# Editing an antibody Fv against a Spo0A C-terminal domain protein

The target was a Sporulation initiation factor Spo0A C-terminal domain-containing protein from Eubacteriales. Its site combined helices and a neighbouring loop, with tyrosines and leucines lying among charged side chains.

Target sequence: MISTDINYSPAAVRRLLLNLGATPRYIGFDYVIHAINLSMENSQYLLSVTKELYPDVAKKYHTTIYSVERDIRTVITAIWKRNPGLLSQIAGYPLEKKPTVGEFIAIMREYLLYHQETEHLQCPKESSFCSRNTARL

Starting Fv: VH: DVQLKQSGPGLVQPSQSLSITCTVSGFSLTNYGVHWVRQSPGKGLEWLGVIRSLGEIYYNAAFISRLTISKDNSKSQVFFKMNSLQANDTGIYYCGRARLHTMMAYWGQGTSVTVSS VL: DIQMTQTTSSLSASLGDRVTISCRASQDIRNFLNWYQQKPDGTVKLLIYYANKLLSGVPSRFSGSGSGTDYSLTISNLEQEDIATYFCQQVASKPYTFGGGTKLEIK

Folding the sequences together gives this model.
């Protein structure tokens, strides 16, 4: 028997992105939240990002696949600039370069599957754009 | 109730192949990767490879020529096959569930493998 | 490959003692280090990840510290169940190499 007990709050996705330095000022902020939520419901989206994930995000927000990809990439670039160390800690391995959209969503998804770990999240000491969060399981 | 149960032969003759099946429960292989590690008297613990949740496979380069890892998500099984075993391949072989890609938080019971002369 | 060195292969201590087990990497591993406990019966448990993060359910008498190339596992107030071999593992670069282990015995 395969268990798919995905026990996360949609609000946890928003909080995670805020801690990484993304804010609602980015057009892609809501796009990437929805993309992460879709991938949590069905991991097949990560095998077909361009053909299934982006179109479904674009449909929800009445925009184009190109705009979805571009605007999510802008959010990821902002996170990478502001908190690359924290992003690597969340990933569980060193990120040597900015992740692709698919890679970023996979990192977020796997972190959220472990959901009890937000209390162990630790900002790098020199990060100027990070808020520490402690959460109990 | 995360569990990894290992099966496979314990005694292998030189030059033969080792096959181990890791059957998992309490989680989906579409959500978590599985690592393989062995422990031997001469070399201690060695990381052998990983199959990730989305199907990507990474091998330790020292073993890549003779090691194959695969899985069947619907059967909750991960397969380990290593060819051309020699005496120094004697040891205990483990599968373990990844956490954040790189942590083996849950280990199988181990498969003791002896390569007889 | 990154080499991991645990120079102390065996340690003896008394119940209630505080012990520290060291682990050195051949290059900076940026805190991507796990600590494992292997009991005499062969069972292995993850204790600590990211150098100093305690896995849920692990007793608080275990702690990890260090940075760069030098890392430590500290066990305070030793208990009988802590008889085990302790391994560090770096996960900064493939292959994810382990230290040689430190066997802890209660005298």

All structures and binding outcomes here were computed, not measured. Numbering is sequential along each chain; binder residues are marked VH or VL, and the rest belong to the target.

Initially, VH Tyr32, VH Arg99 and VH Leu100 gathered around target Tyr114, while VH Leu54 rested against Leu46 and Leu47. VL Phe32 covered the loop from Gly92 to Pro94, and VL Arg30 formed a salt bridge with Glu96.

## Candidate 1: VH Y32F, R99P and H101F

Following VH Y32F, R99P and H101F, the target was predicted to be bound better than by the starting Fv. VH Phe32 kept its packing against Leu113 and Tyr114. In CDR-H3, VH Pro99 stayed against Tyr114 but gave up a backbone hydrogen bond to it and a salt bridge to Glu117. VH Phe101 retained Tyr93 and released Glu110, which paired with VH Arg52 in the shifted pose. That pairing, or a stiffer loop, may have offset the losses. All three edits were carried forward.

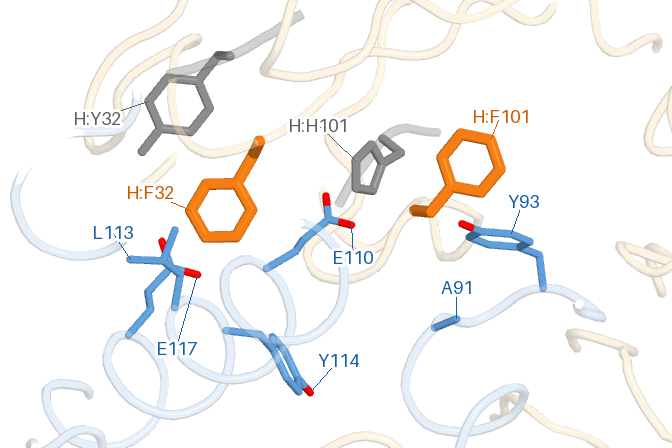
VH H101F and Y32F near Tyr93, Glu110 and Tyr114, with old side chains gray, new ones orange and target residues blue. Each close-up shows one of several predicted models, with close polar atoms joined by dashes; the text goes by what most predictions agree on, which may be fewer bonds.

## Candidate 2: VH F27S and L54I, VL F32V

Against the running best, VH F27S and L54I with VL F32V were predicted to leave a far poorer binder. No reliable pose emerged. Valine may have been too small to cover the Gly92 loop, though VH Phe27, which had no stable target contact, could also have supported CDR-H1.

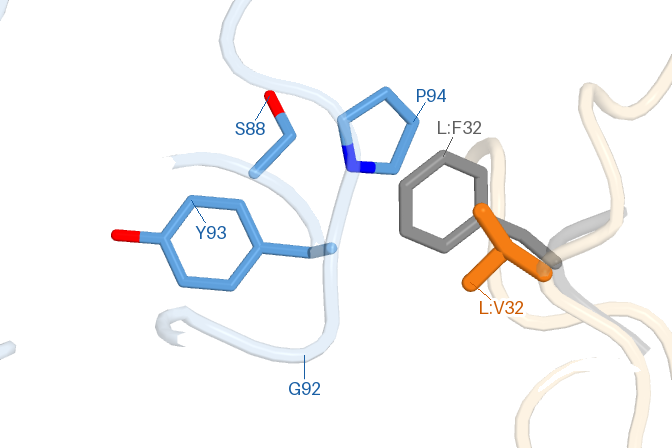
VL F32V laid onto the earlier pose, beside Ser88, Gly92, Tyr93 and Pro94.

## Candidate 3: VH L54K and R97N, VL S56L

In predicted binding, VH L54K and R97N with VL S56L were a large step backward. The lysine left the greasy Leu46 and Leu47 patch, and the asparagine lost the salt bridge VH Arg97 had made with Glu117. The Fv docked differently, with VL Leu56 against Ile6 and Tyr114 and a backbone hydrogen bond to the latter, apparently insufficient compensation.

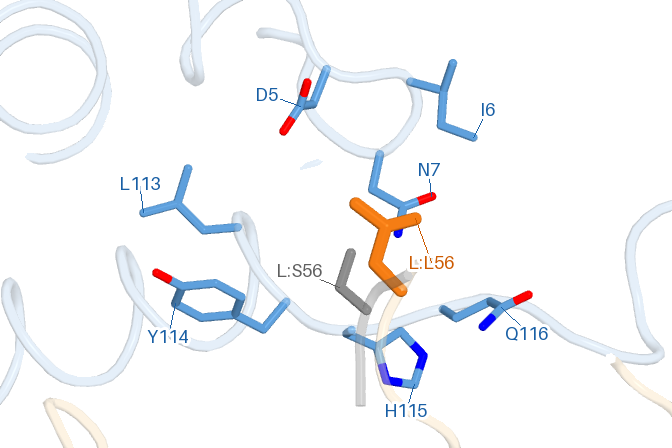
VL S56L near Ile6 and Tyr114, with the old binder laid onto the new pose.

## Candidate 4: VH L54A and L100V

After VH L54A and L100V, the target was expected to be bound worse than by the running best. In a different pose, alanine no longer reached Leu46 or Leu47, and valine traded packing against Tyr111 and Tyr114 for a graze of Tyr93. Lost hydrophobic reach at either position could explain the decline.

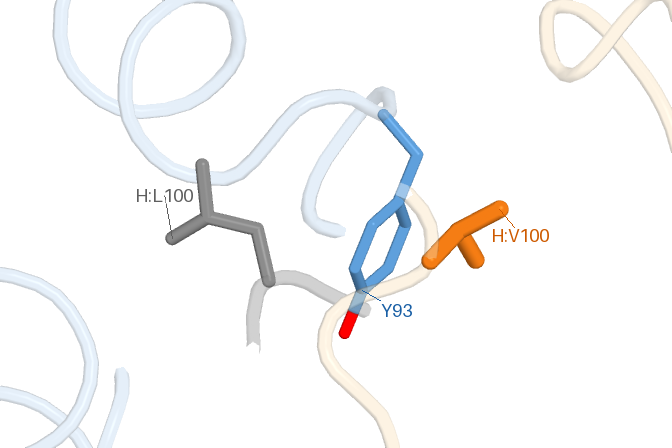
VH L100V near Tyr93, with the old binder laid onto the new pose.

## Candidate 5: VL F32W

VL F32W was predicted to make a better binder than the running best. This CDR-L1 tryptophan kept Ser88, Gly92, Tyr93 and Pro94 and added Gln89, although VL Arg30 lost its contact with Pro94. The broader ring probably covered the loop more fully. The edit joined the running best.

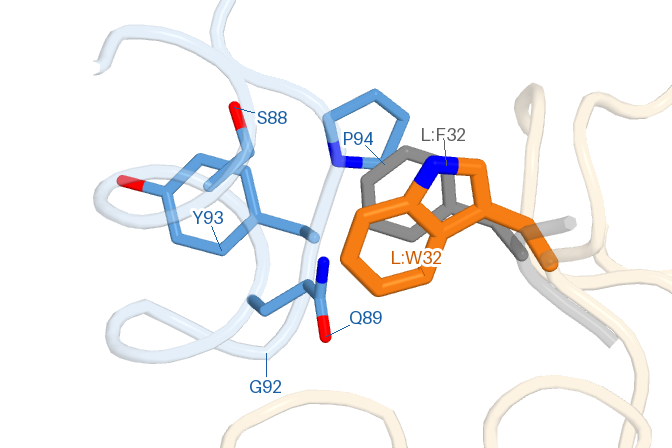
VL F32W beside Ser88, Gln89, Gly92, Tyr93 and Pro94.

## Candidate 6: VH N31D and G33S, VL Y50H

For modelled binding, VH N31D and G33S with VL Y50H were neither a clear gain nor a loss. VH Asp31 turned a hydrogen bond with Arg109 into a salt bridge, VH Ser33 only brushed Glu110, as glycine had, and VL His50 still met Gln89. The charge pair may have barely repaid the cost of shedding water. The running best stood.

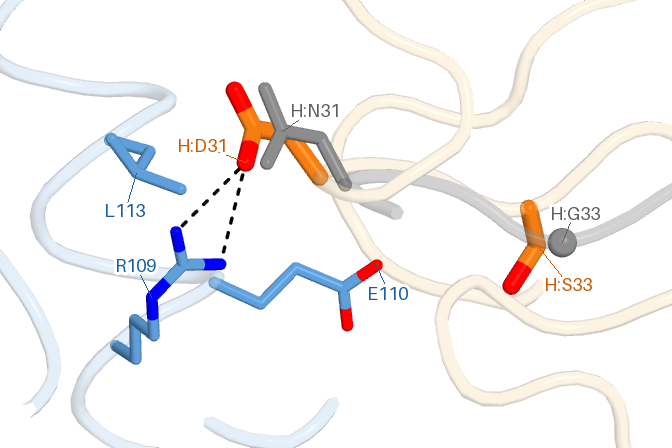
VH N31D and G33S near Arg109, Glu110 and Leu113.

## Candidate 7: VH L54F, P99H and T102S

Following VH L54F, P99H and T102S, predicted binding fell far below the running best. Local contacts hardly explained it: VH Phe54 kept Leu46 and added Ala106, VH His99 lay against Tyr114, and VH Ser102 bonded to Gly92 through its backbone. However, the pose shifted and VL Arg30 lost its salt bridge to Glu96, a possible cause.

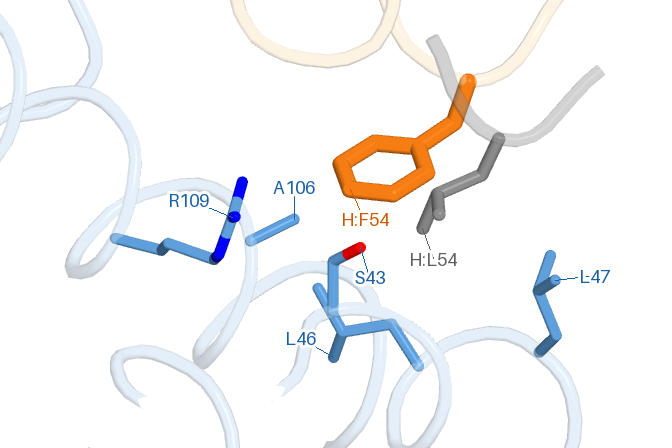
VH L54F near Leu46, Leu47 and Ala106.

## Candidate 8: VH N31W and Y106L, VL Y50H

VH N31W and Y106L with VL Y50H were predicted to leave binding essentially unchanged, and were not kept. VH Trp31 retained Leu113 without the Arg109 hydrogen bond, VH Leu106 lost a marginal touch on Glu117, and VL His50 again met Gln89. The Arg109 bond looked dispensable.

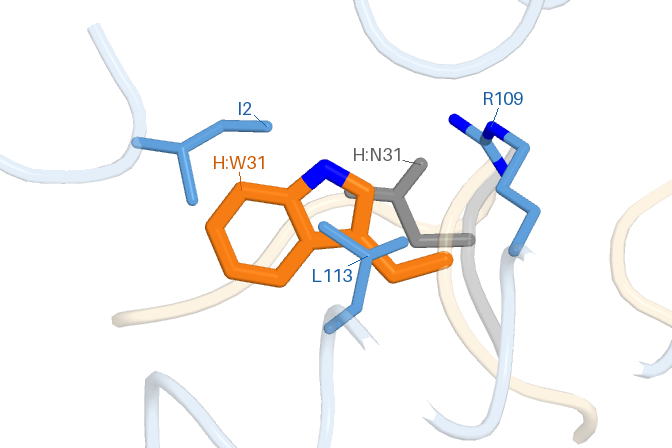
VH N31W near Ile2, Arg109 and Leu113.

## Candidate 9: VL S56T

In computed binding, VL S56T was about level with the running best, which stayed in place. This CDR-L2 residue exchanged a faint contact with Thr118 for packing against Thr134, near the target's C-terminus, where contact seemed to be worth little.

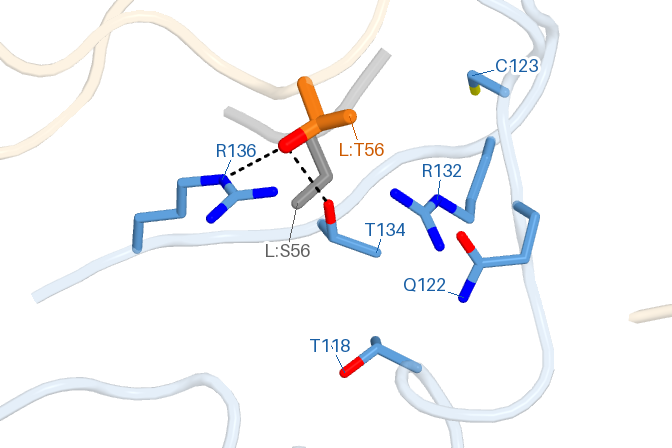
VL S56T near Thr118, Gln122 and Thr134.

## Candidate 10: VH T30K, VL R30W and S56E

With VH T30K and VL R30W and S56E, the target was predicted to be bound far worse. VH Lys30 lost a backbone hydrogen bond to Arg109, and VL Trp30 forfeited the Glu96 salt bridge without finding another partner. VL Glu56 reached Gln122. As in candidate 7, losing Glu96 was a plausible cause, though not an isolated one.

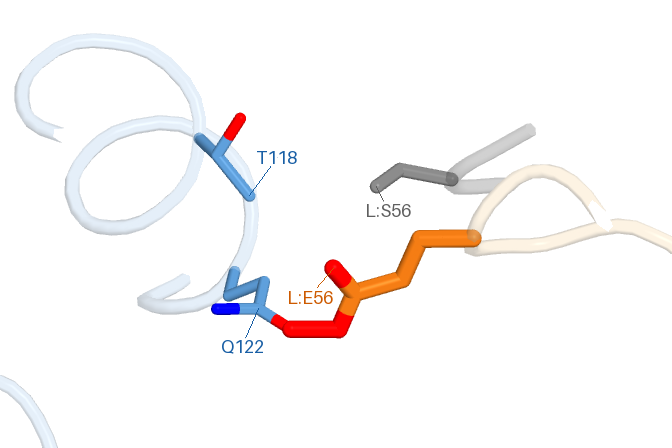
VL S56E near Thr118 and Gln122.

## Candidate 11: VH G26S, VL Y50Q and S56N

Against the running best, VH G26S with VL Y50Q and S56N was expected to give a comparable binder. VL Gln50 kept its packing against Gln89, and both it and VL Lys53 gained hydrogen bonds to that residue, perhaps merely replacing bonds to water. VH Ser26 and VL Asn56 only skimmed the target. None was retained.

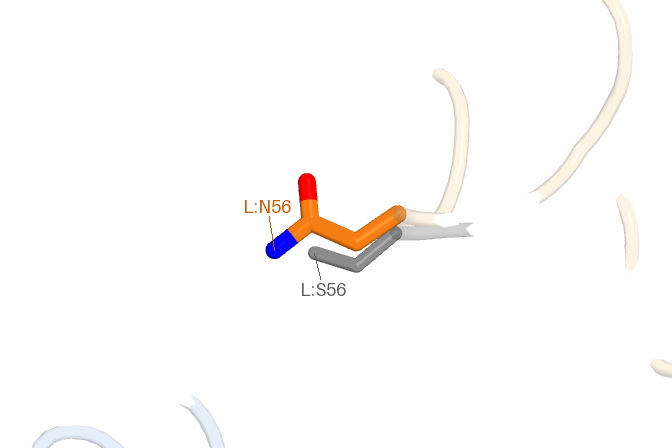
VL S56N, with the old binder laid onto the new pose and no target residue close enough to draw.

## Candidate 12: VH G26H and F101M, VL W32S

In predicted binding, VH G26H and F101M with VL W32S were a major setback. The complex could not be placed with confidence. VH Gly26 had been peripheral, whereas VH Phe101 and VL Trp32 had both pressed against Tyr93, so removing their rings seemed the likelier cause.

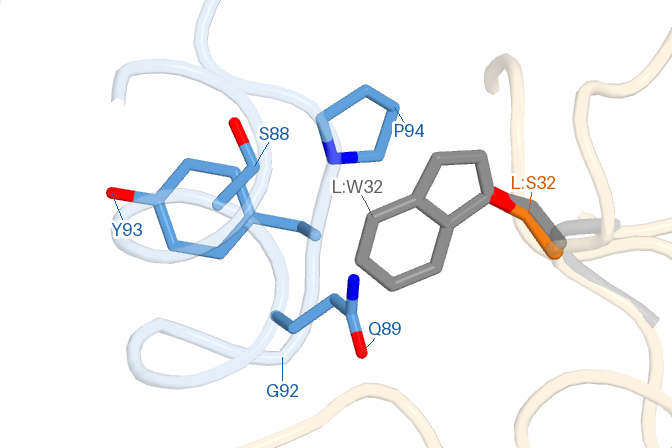
VL W32S laid onto the earlier pose, beside Gln89, Gly92, Tyr93 and Pro94.

## Candidate 13: VH S53N and A105D

Following VH S53N and A105D, the target was predicted to be bound better than by the running best. Neither position had held a stable contact. VH Asn53 in CDR-H2 now hydrogen-bonded to Glu110, VH Leu100 gained packing and a backbone hydrogen bond there, and VH Thr102 settled against Tyr93. These gains presumably outweighed placing VH Asp105 near the like-charged Glu117. Both edits were carried forward.

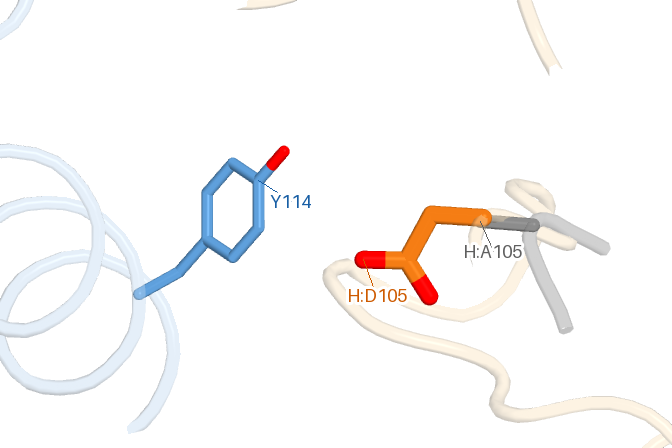
VH A105D with target Tyr114.

## Candidate 14: VH N31S

VH N31S was predicted to leave the binder about as good as the running best, and was not adopted. Serine gave up the Arg109 hydrogen bond and only grazed Leu113, while VH Phe101 gained a backbone hydrogen bond to Glu110. This CDR-H1 position again appeared permissive.

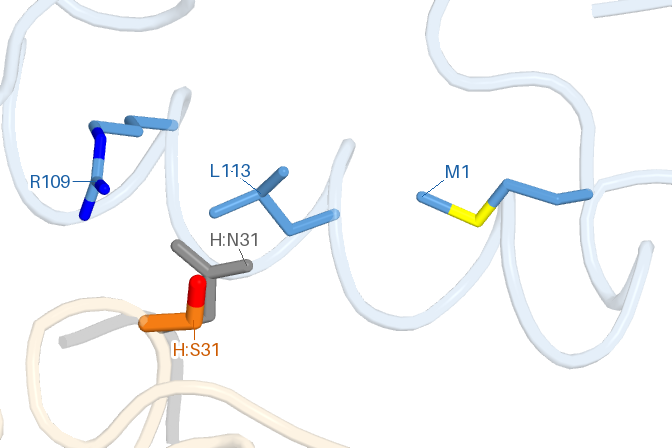
VH N31S near Met1, Arg109 and Leu113.

## The resulting design

Candidate 13 was the overall best, carrying VH Y32F, S53N, R99P, H101F and A105D with VL F32W. It was predicted to bind far better than the start, through a confidently modelled interface.

Its sequence: VH: DVQLKQSGPGLVQPSQSLSITCTVSGFSLTNFGVHWVRQSPGKGLEWLGVIRNLGEIYYNAAFISRLTISKDNSKSQVFFKMNSLQANDTGIYYCGRAPLFTMMDYWGQGTSVTVSS VL: DIQMTQTTSSLSASLGDRVTISCRASQDIRNWLNWYQQKPDGTVKLLIYYANKLLSGVPSRFSGSGSGTDYSLTISNLEQEDIATYFCQQVASKPYTFGGGTKLEIK

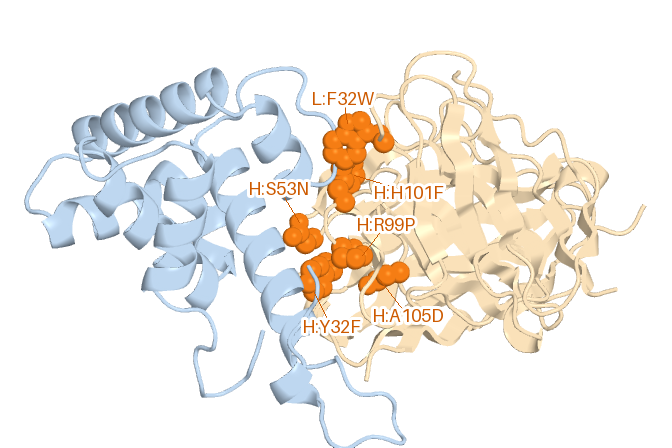
The whole final complex, with the target pale blue, the binder pale orange and side chains that differ from the start as orange spheres.

## What the target wanted

The predictions favored a broad aromatic at VL 32 over the Gly92 to Pro94 loop, where tryptophan gave the only gain traceable to a single edit. Grouped edits suggested nonpolar packing on the target's tyrosines: VH Phe101 against Tyr93, and VH Phe32, VH Pro99 and VH Leu100 around Tyr114. They also favored partners for the glutamates: VL Arg30 for Glu96, VH Arg97 for Glu117 and VH Asn53 for Glu110.

VH 31 and VL 50 tolerated varied side chains without predicted benefit. The changes to avoid, though each was tested only alongside others, were shrinking VL 32 or VH 100, removing either of those arginines, and replacing VH Leu54 against Leu46, whether with a smaller, bulkier, differently branched or charged residue.